Mutating a minibinder against the chemoreceptor deamidase CheD

The starting design is a helical minibinder of 76 residues, and how it sits on its target cannot be modelled with confidence. That target is a probable chemoreceptor glutamine deamidase, CheD, from a Planctomycetota bacterium.

Target sequence: MAGLDFAKEGQLLETLLGSCVGIVLWDRARKHGALAHIMLSDSAGRSGSVGKYADTAIPAMIQQLRSWGSLPSDLVSKIAGGATMFGSRTANDVGEKNIQAVRAHLKRFGVRIVAEHIGGTQGRVIRFNPADGSVQVTIARNVVAVL

Starting binder sequence: GVRERLLAALAELRRLRDRVDPIEIGFDVDYYFQVFADHFGEEDLDELYPLSQRIDLTLDEFIAIFARAVSRALAR

Structure prediction before any mutation:
């Protein structure tokens, strides 16, 4: 499913992030999780892919992981992305709005964010490994962090 | 207005292509999609969204698809 992927131990998930926000949900005990690539904070009557919007992606991630045996209290989150691209200081910062929406929805479902690599002015690639929960962050082909 | 902003965005993308080597287009796709999302139809949003996830996307590929979305937006 575009922008909303699930993996068990032995699989890796990755996505490219500019001003979009990548949301990882991880169940440490069961070694599975999900990755969403959201572009907008609010679906607002749009009927496209549920993964595009923070308000539809997060409930869908939690619902699928619950079907795999994970309660929200079993999950932690790691988030990345939300760059401010092209010097958009005079326009609404969609990345910041997405980050704020993600925090609000995860809090509403009781899922704690345990690591972040957000903001800045550069895009990044993240790679999530459910086996150990690591989220590798790459900028310009260099690994700059492991969340 | 909307027309002027969409055409200006497209012109800026073309200038970026001309002045720099192909960049990691995924970064640019997210911005241009998000800034103009309210002006595109859902079919255009669904065509553009998978591009933001492609590590191998070229700037020329993005410009072609974005220009088509702009054309549809301006025709409505």
């Amino acid at each position: 499913m575009a922008g909303l992927d699930f993996a068990k131990e032995g699989q890796l998930l990755e996505t490219l992030l500019g001003s979009c926000v990548g949301i990882v949900l991880w169940d440490r005990a069961r070694k599975h999780g999900a990755l969403a690539h959201i572009m907008l904070s609010d679906s607002a009557g749009r009927s496209g892919s549920v993964g595009k919007y923070a308000d539809t992606a997060i409930p869908a991630m939690i619902q699928q992981l619950r079907s795999w045996g994970s309660l929200p209290s079993d999950l932690v989150s790691k988030i990345a992305g939300g760059a401010t691209m092209f010097g958009s200081r005079t326009a609404n910062d969609v990345g910041e709005k997405n980050i704020q929406a993600v925090r609000a929805h995860l809090k509403r479902f009781g899922v704690r964010i345990v690591a972040e690599h957000i903001g800045g002015t550069q895009g990044r690639v993240i790679r999530f490994n459910p086996a150990d929960g690591s989220v590798q962050v790459t900028i310009a082909r260099n690994v700059v962090a492991v969340l | 207005g909307v027309r002027e902003r969409l055409l200006a965005a497209l012109a800026e993308l073309r200038r970026l292509r001309d002045r720099v080597d192909p960049i990691e287009i995924g970064f640019d796709v997210d911005y241009y999609f998000q800034v103009f999302a309210d002006h595109f139809g859902e079919e255009d949003l669904d065509e553009l969204y998978p591009l933001s996830q492609r590590i191998d996307l070229t700037l020329d590929e993005f410009i072609a698809i974005f220009a088509r979305a702009v054309s549809r937006a301006l025709a409505r």

All structures here, and all verdicts on whether a mutation helps, harms or leaves binding alone, come from computation rather than measurement. Each design mutates the incumbent, the best binder so far, and is compared with it.

1. With Y49→F, in the binder's third helix, predicted binding is reduced. The mutation removes a hydroxyl and keeps the aromatic ring. Neither version can be placed reliably on the target, so contacts offer no explanation.

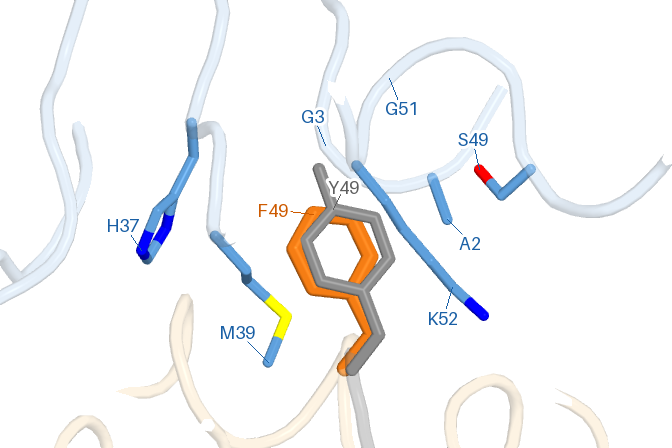
Y49→F near target H37, M39 and K52, with the old side chain in gray, the new in orange and target residues in blue. Only one of the repeated predictions is pictured each time, with dashes for its possible hydrogen bonds; the text goes by what most predictions agree on, which may be fewer bonds.

2. I55→R, in a binder loop, greatly improves predicted binding. Where the isoleucine version had no dependable placement, arginine forms a salt bridge with target E14 and rests against target L16. Its long, positively charged side chain probably helps fix the binder on this strand. This design becomes the incumbent.

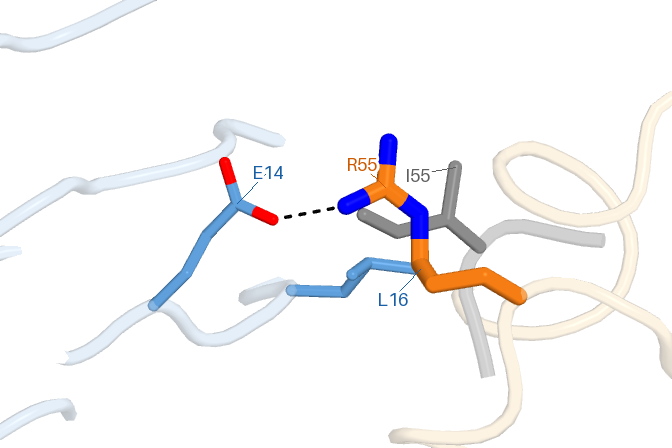
I55→R with target E14 and L16.

3. Predicted binding is greatly reduced by F33→I, in the second helix. Phenylalanine lies against target M39, L40 and K52, whereas isoleucine reaches only M39. Binder A37 picks up L40, but I23, F27 and D30 each lose a contact. A short, branched side chain seems unable to replace the broad ring.

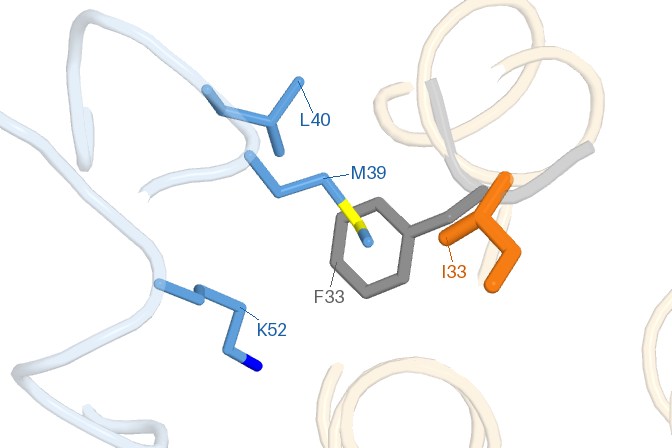
F33→I with target M39, L40 and K52.

4. D28→Y/Y49→F improves predicted binding. In the second helix, D28 had no lasting contact; the tyrosine meets target F86, as binder F27 now does too. F49 keeps the old ring's packing against target G3, H37, M39, S49, G51 and K52 while giving up its backbone hydrogen bonds. Binder S52 loses a hydrogen bond to target H37, and R55 leaves target L16. The new aromatic contact is a plausible benefit, but neither mutation is tested alone in this background. Both are carried forward in the new incumbent.

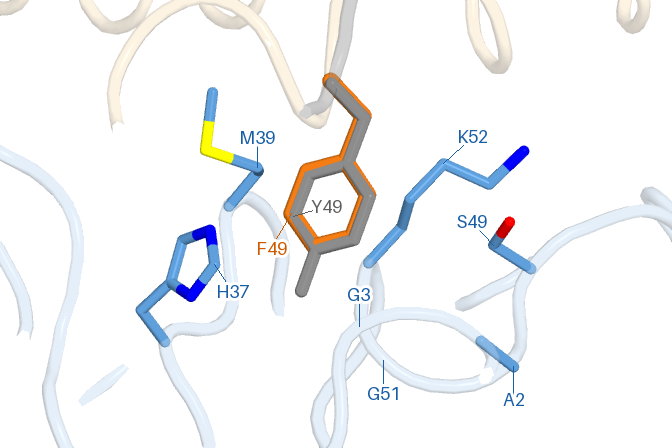
Y49→F with target G3, H37, M39, S49, G51 and K52.

5. H39→S leaves predicted binding essentially unchanged. Neither side chain at this second-helix position engages the target consistently, which probably explains the tolerance. The incumbent stays.

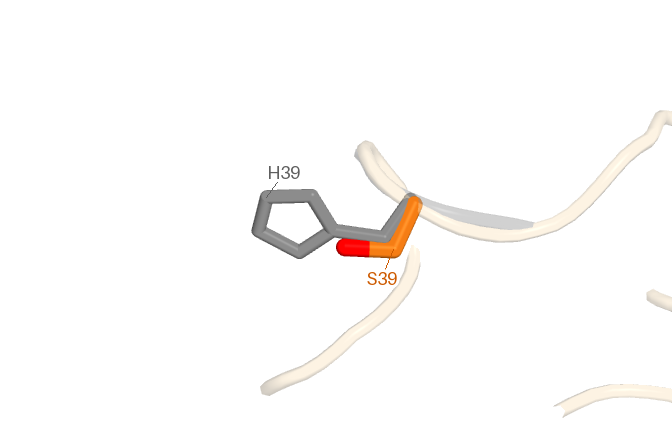
H39→S, with no target residue close enough to draw.

6. For I25→M/Y28→A, predicted binding is sharply reduced. The binder no longer docks convincingly. Alanine removes the ring that lay against target F86, while I25 had no regular target contact and may instead support the binder's fold. Either second-helix mutation could contribute.

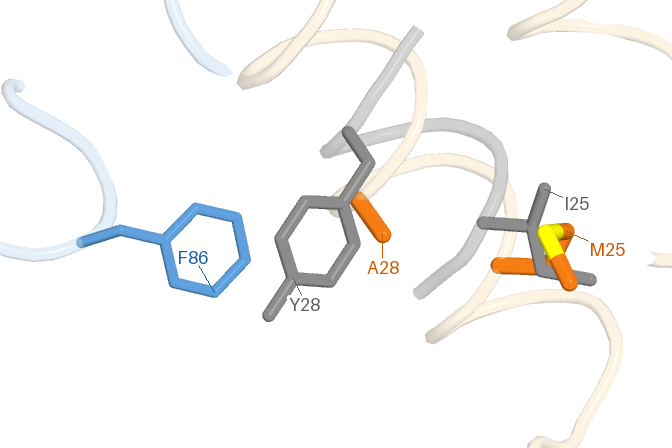
I25→M/Y28→A with target F86.

7. Q53→D, in the third helix, greatly reduces predicted binding. Glutamine hydrogen-bonds to target T15 and the backbone of L16, and fits against both and H37. With aspartate the binder adopts a different pose, in which D53 only grazes target F86. Aspartate is shorter and has no amide to donate a hydrogen bond, so it probably cannot hold this strand.

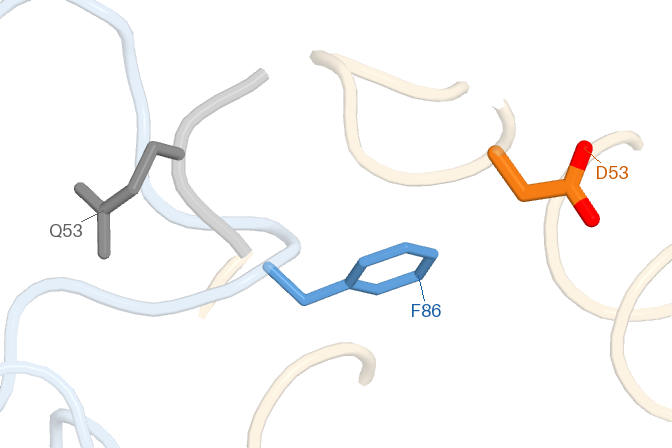
Q53→D with target F86, the old binder laid onto the new pose.

8. Predicted binding is about the same after E47→R. This third-helix position stays clear of the target with either charge. Binder F27 loses its contact with target F86 at no evident cost, and the incumbent is retained.

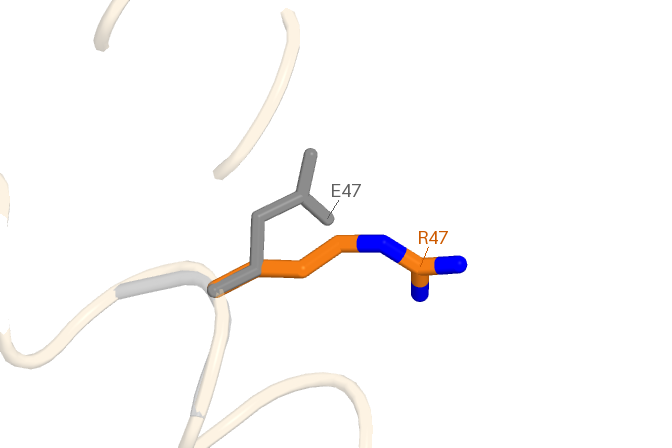
E47→R, with no target residue within drawing range.

9. V35→I, in the second helix, leaves predicted binding effectively unchanged. The extra carbon turns a glancing contact with target T90 into real packing. Meanwhile binder F27 leaves target F86, and D30 loses its hydrogen bond to the backbone of target G18. Gains and losses may cancel, and the mutation is not kept.

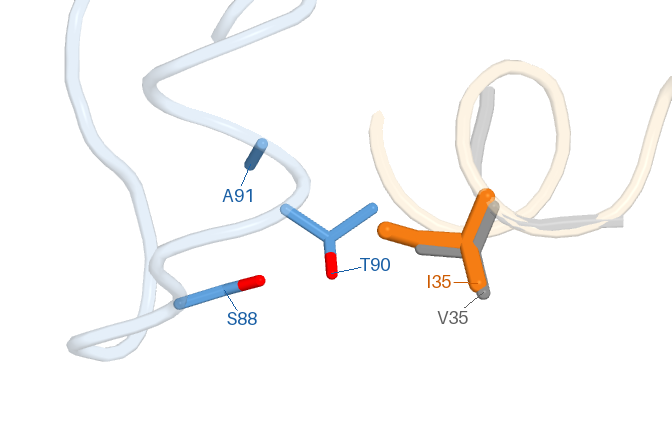
V35→I with target S88, T90 and A91.

10. Under Y28→A/H39→S, predicted binding is reduced. Alanine scarcely reaches target F86, and binder position 39 remains out of contact. Since H39→S alone is neutral, the missing tyrosine ring is the likely cause. The larger drop in design 6 suggests that I25→M carries a cost of its own.

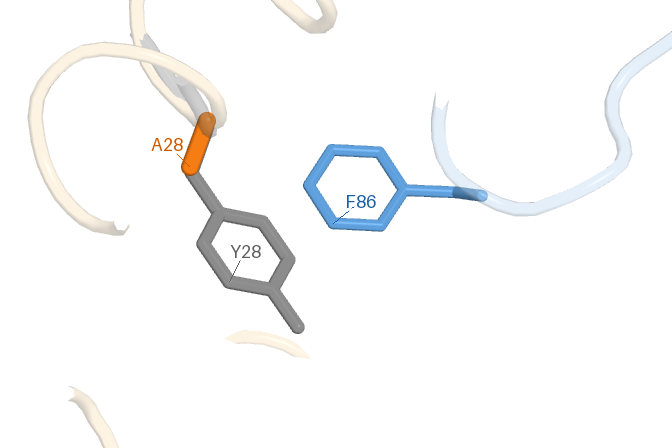
Y28→A with target F86.

11. L59→P, in the fourth helix, produces no appreciable change in predicted binding. Proline often disrupts helices, but it is tolerated at this position, where neither residue engages the target. Binder E12 gains contact with target F86, and Y28 and Y31 with M85, while F27 loses F86 and D30 loses G18 and C20. The incumbent stands.

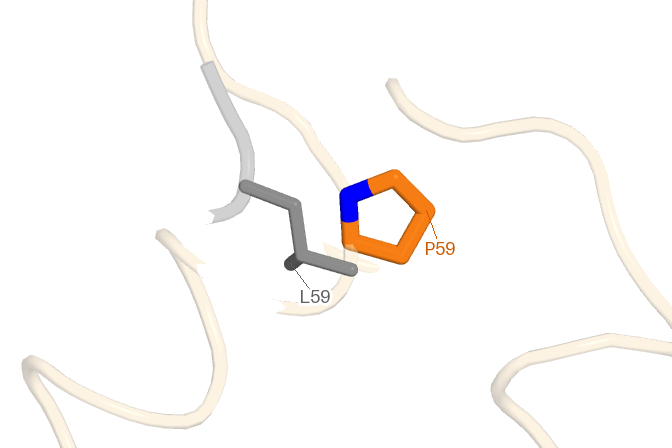
L59→P, with no target residue near enough to show.

12. H39→S/Q53→D leaves predicted binding greatly reduced. The pose shifts, and D53 keeps none of glutamine's contacts with target T15, L16 and H37. Binder S39 just brushes target R141, F27 leaves F86, and F33 slips off L40 and K52. Taken with designs 5 and 7, this points to the aspartate.

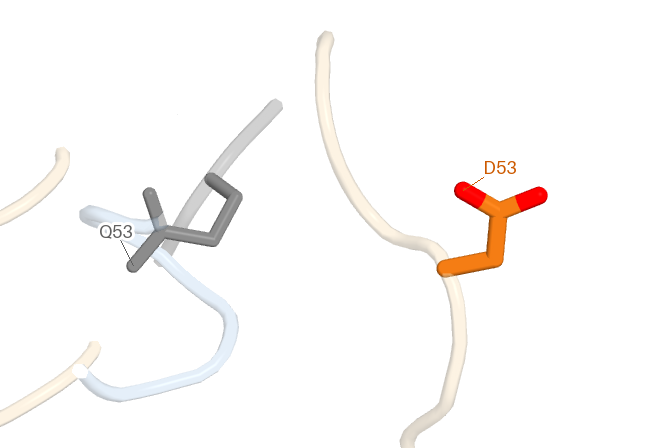
Q53→D, the old binder laid onto the new pose, with no target residue close enough to draw.

13. With F49→M, predicted binding is reduced by a wide margin. Methionine still touches target M39, G51 and K52 and adds A2, but loses G3, H37 and S49. Binder D30 trades its hydrogen bond to target G18 for one to H37, Q34 loses its bond to the backbone of S19, and D46 leaves G48. The site appears to need a flat ring, beyond simple hydrophobicity.

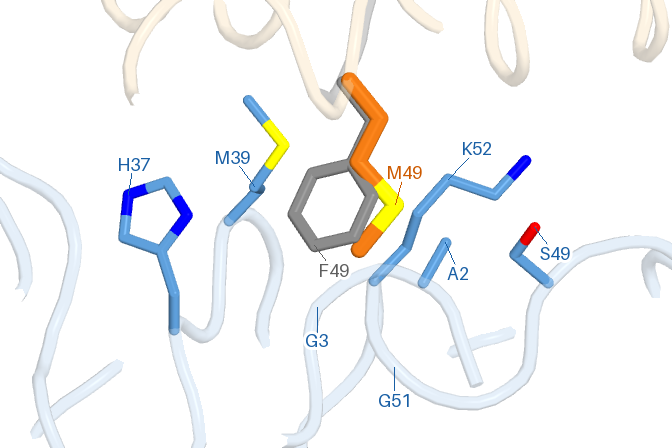
F49→M with target A2, G3, H37, M39, S49, G51 and K52.

14. Y28→A/E42→S greatly reduces predicted binding. In the third helix, E42 lies along target R46 and S47 and hydrogen-bonds to the side chain and backbone of S47. Serine hardly reaches either, just as A28 hardly reaches target F86. Binder F27, D30 and F49 also lose contacts, though A37 gains target L40. The drop exceeds that in design 10, suggesting that the glutamate's reach matters.

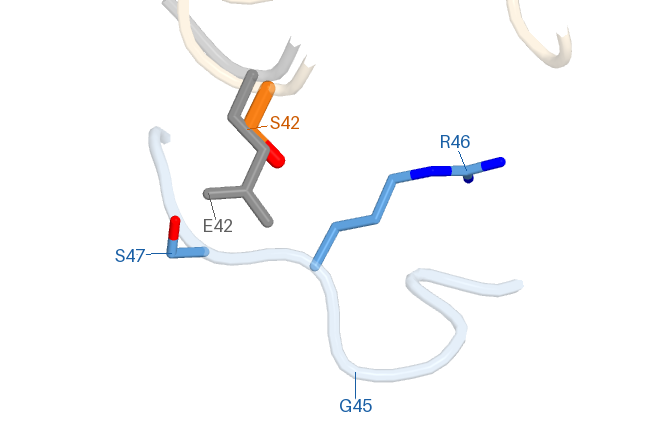
E42→S with target G45, R46 and S47.

15. Predicted binding is much reduced for D38→Y/E42→T, and no reliable docking remains. D38, in the second helix, had formed a salt bridge with target R46, beside E42's hydrogen bonds to S47. Removing both acids probably releases this target loop, although their shares cannot be separated.

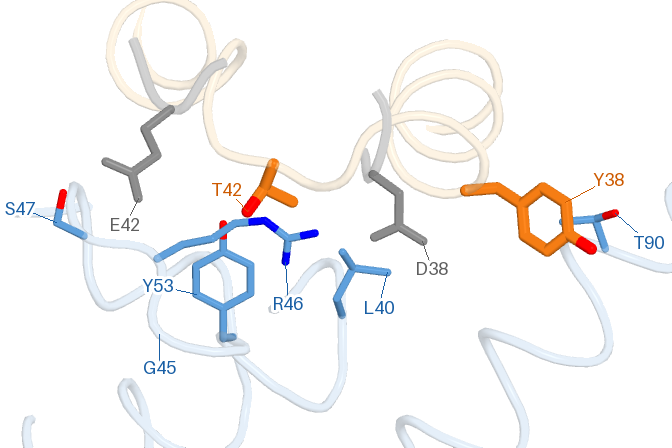
D38→Y/E42→T laid onto the earlier pose, with target L40, R46, S47, Y53 and T90.

16. F33→Y/V35→H brings a large reduction in predicted binding. Y33 keeps target M39 and K52 and hydrogen-bonds to target Y53, but loses L40. H35 settles against target T90 and A91. Binder D30, Q34 and D46 change as in design 13. The new contacts evidently do not compensate for those lost, and either mutation could be responsible.

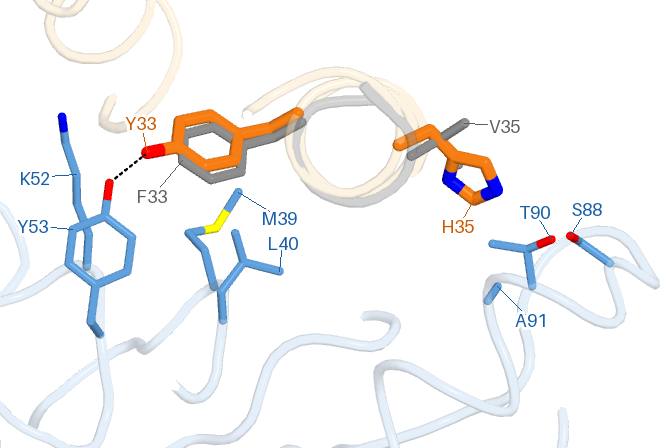
F33→Y/V35→H with target M39, L40, K52, Y53, T90 and A91.

17. After L45→P, predicted binding is severely reduced. Leucine only skims target R46, K52 and Y53, yet the proline version has no trustworthy placement. Proline lacks the backbone NH that a helix uses, so it probably distorts the third helix, which presents binder E42, D46, F49 and Q53.

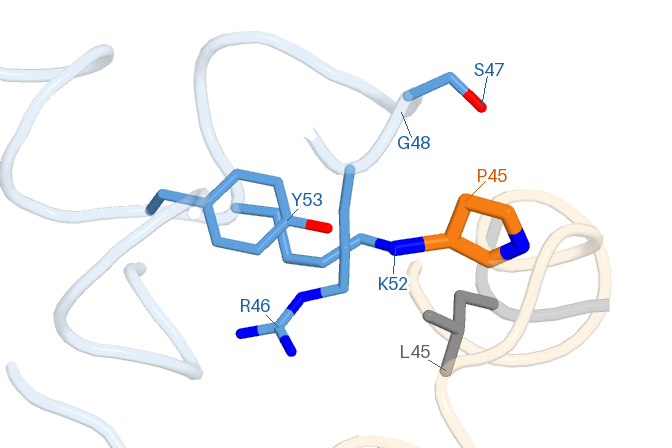
L45→P with target R46, S47, G48, K52 and Y53.

18. E42→D/Q53→S greatly reduces predicted binding. The pose becomes uncertain. Both mutations shorten side chains that hydrogen-bonded to the target, E42 at S47 and Q53 at T15 and L16. Lost reach fits every replacement tried at these positions, but this pair cannot show which matters more.

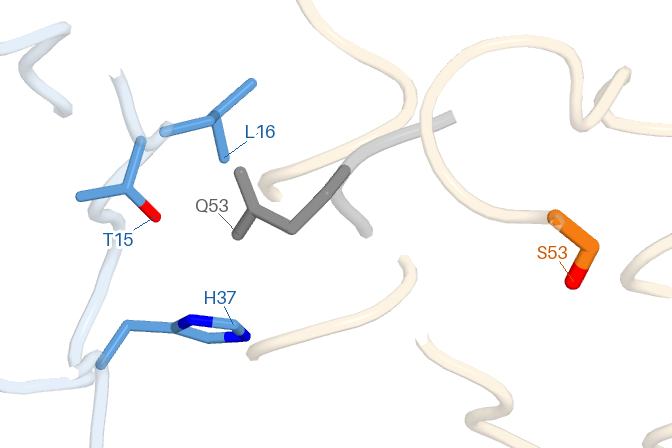
Q53→S laid onto the earlier pose, with target T15, L16 and H37.

The best overall is design 4, carrying D28→Y/Y49→F/I55→R. Its predicted binding is greatly improved over the start, and its interface is modelled with confidence.

Final binder sequence: GVRERLLAALAELRRLRDRVDPIEIGFYVDYYFQVFADHFGEEDLDELFPLSQRRDLTLDEFIAIFARAVSRALAR

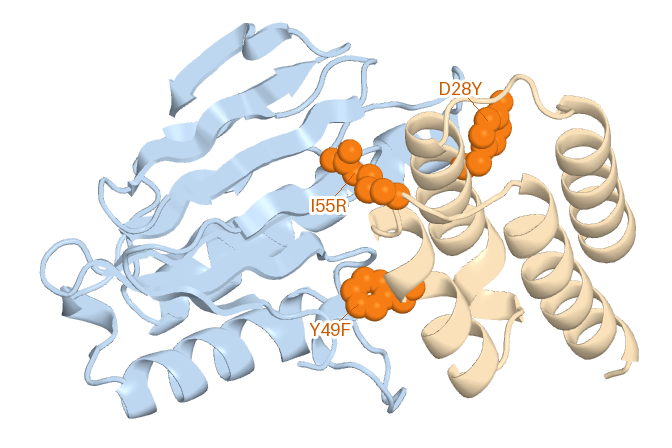
The final complex, with the target in pale blue, the binder in pale orange and side chains that differ from the start as orange spheres.

The predictions favor a binder that meets CheD with its second and third helices and the loop that follows. At the target strand bearing E14 to L16, they favor arginine at binder position 55 for the salt bridge and glutamine at 53 for hydrogen bonds. Around target M39 and K52 they favor rings: phenylalanine at 33, and at 49 the phenylalanine of the final design, though its advantage over tyrosine is unproven. An aromatic residue at 28 suits target F86. The target loop bearing R46 and S47 appears to want acids, aspartate at 38 and a full-length glutamate at 42, although these were changed only in pairs.

Other binder residues contribute to the modelled interface but were never varied. I23 and F27 cover target L16, Y31 meets F86 and S88, D30 and Q34 hydrogen-bond to G18 and S19 respectively, and D46 forms a salt bridge with K52. Binder positions 39, 47 and 59 tolerate the substitutions tried, as does 35 with isoleucine. The predictions argue against shortening the polar side chains at 42 and 53, removing the rings at 28, 33 and 49, or placing proline at 45 in the third helix.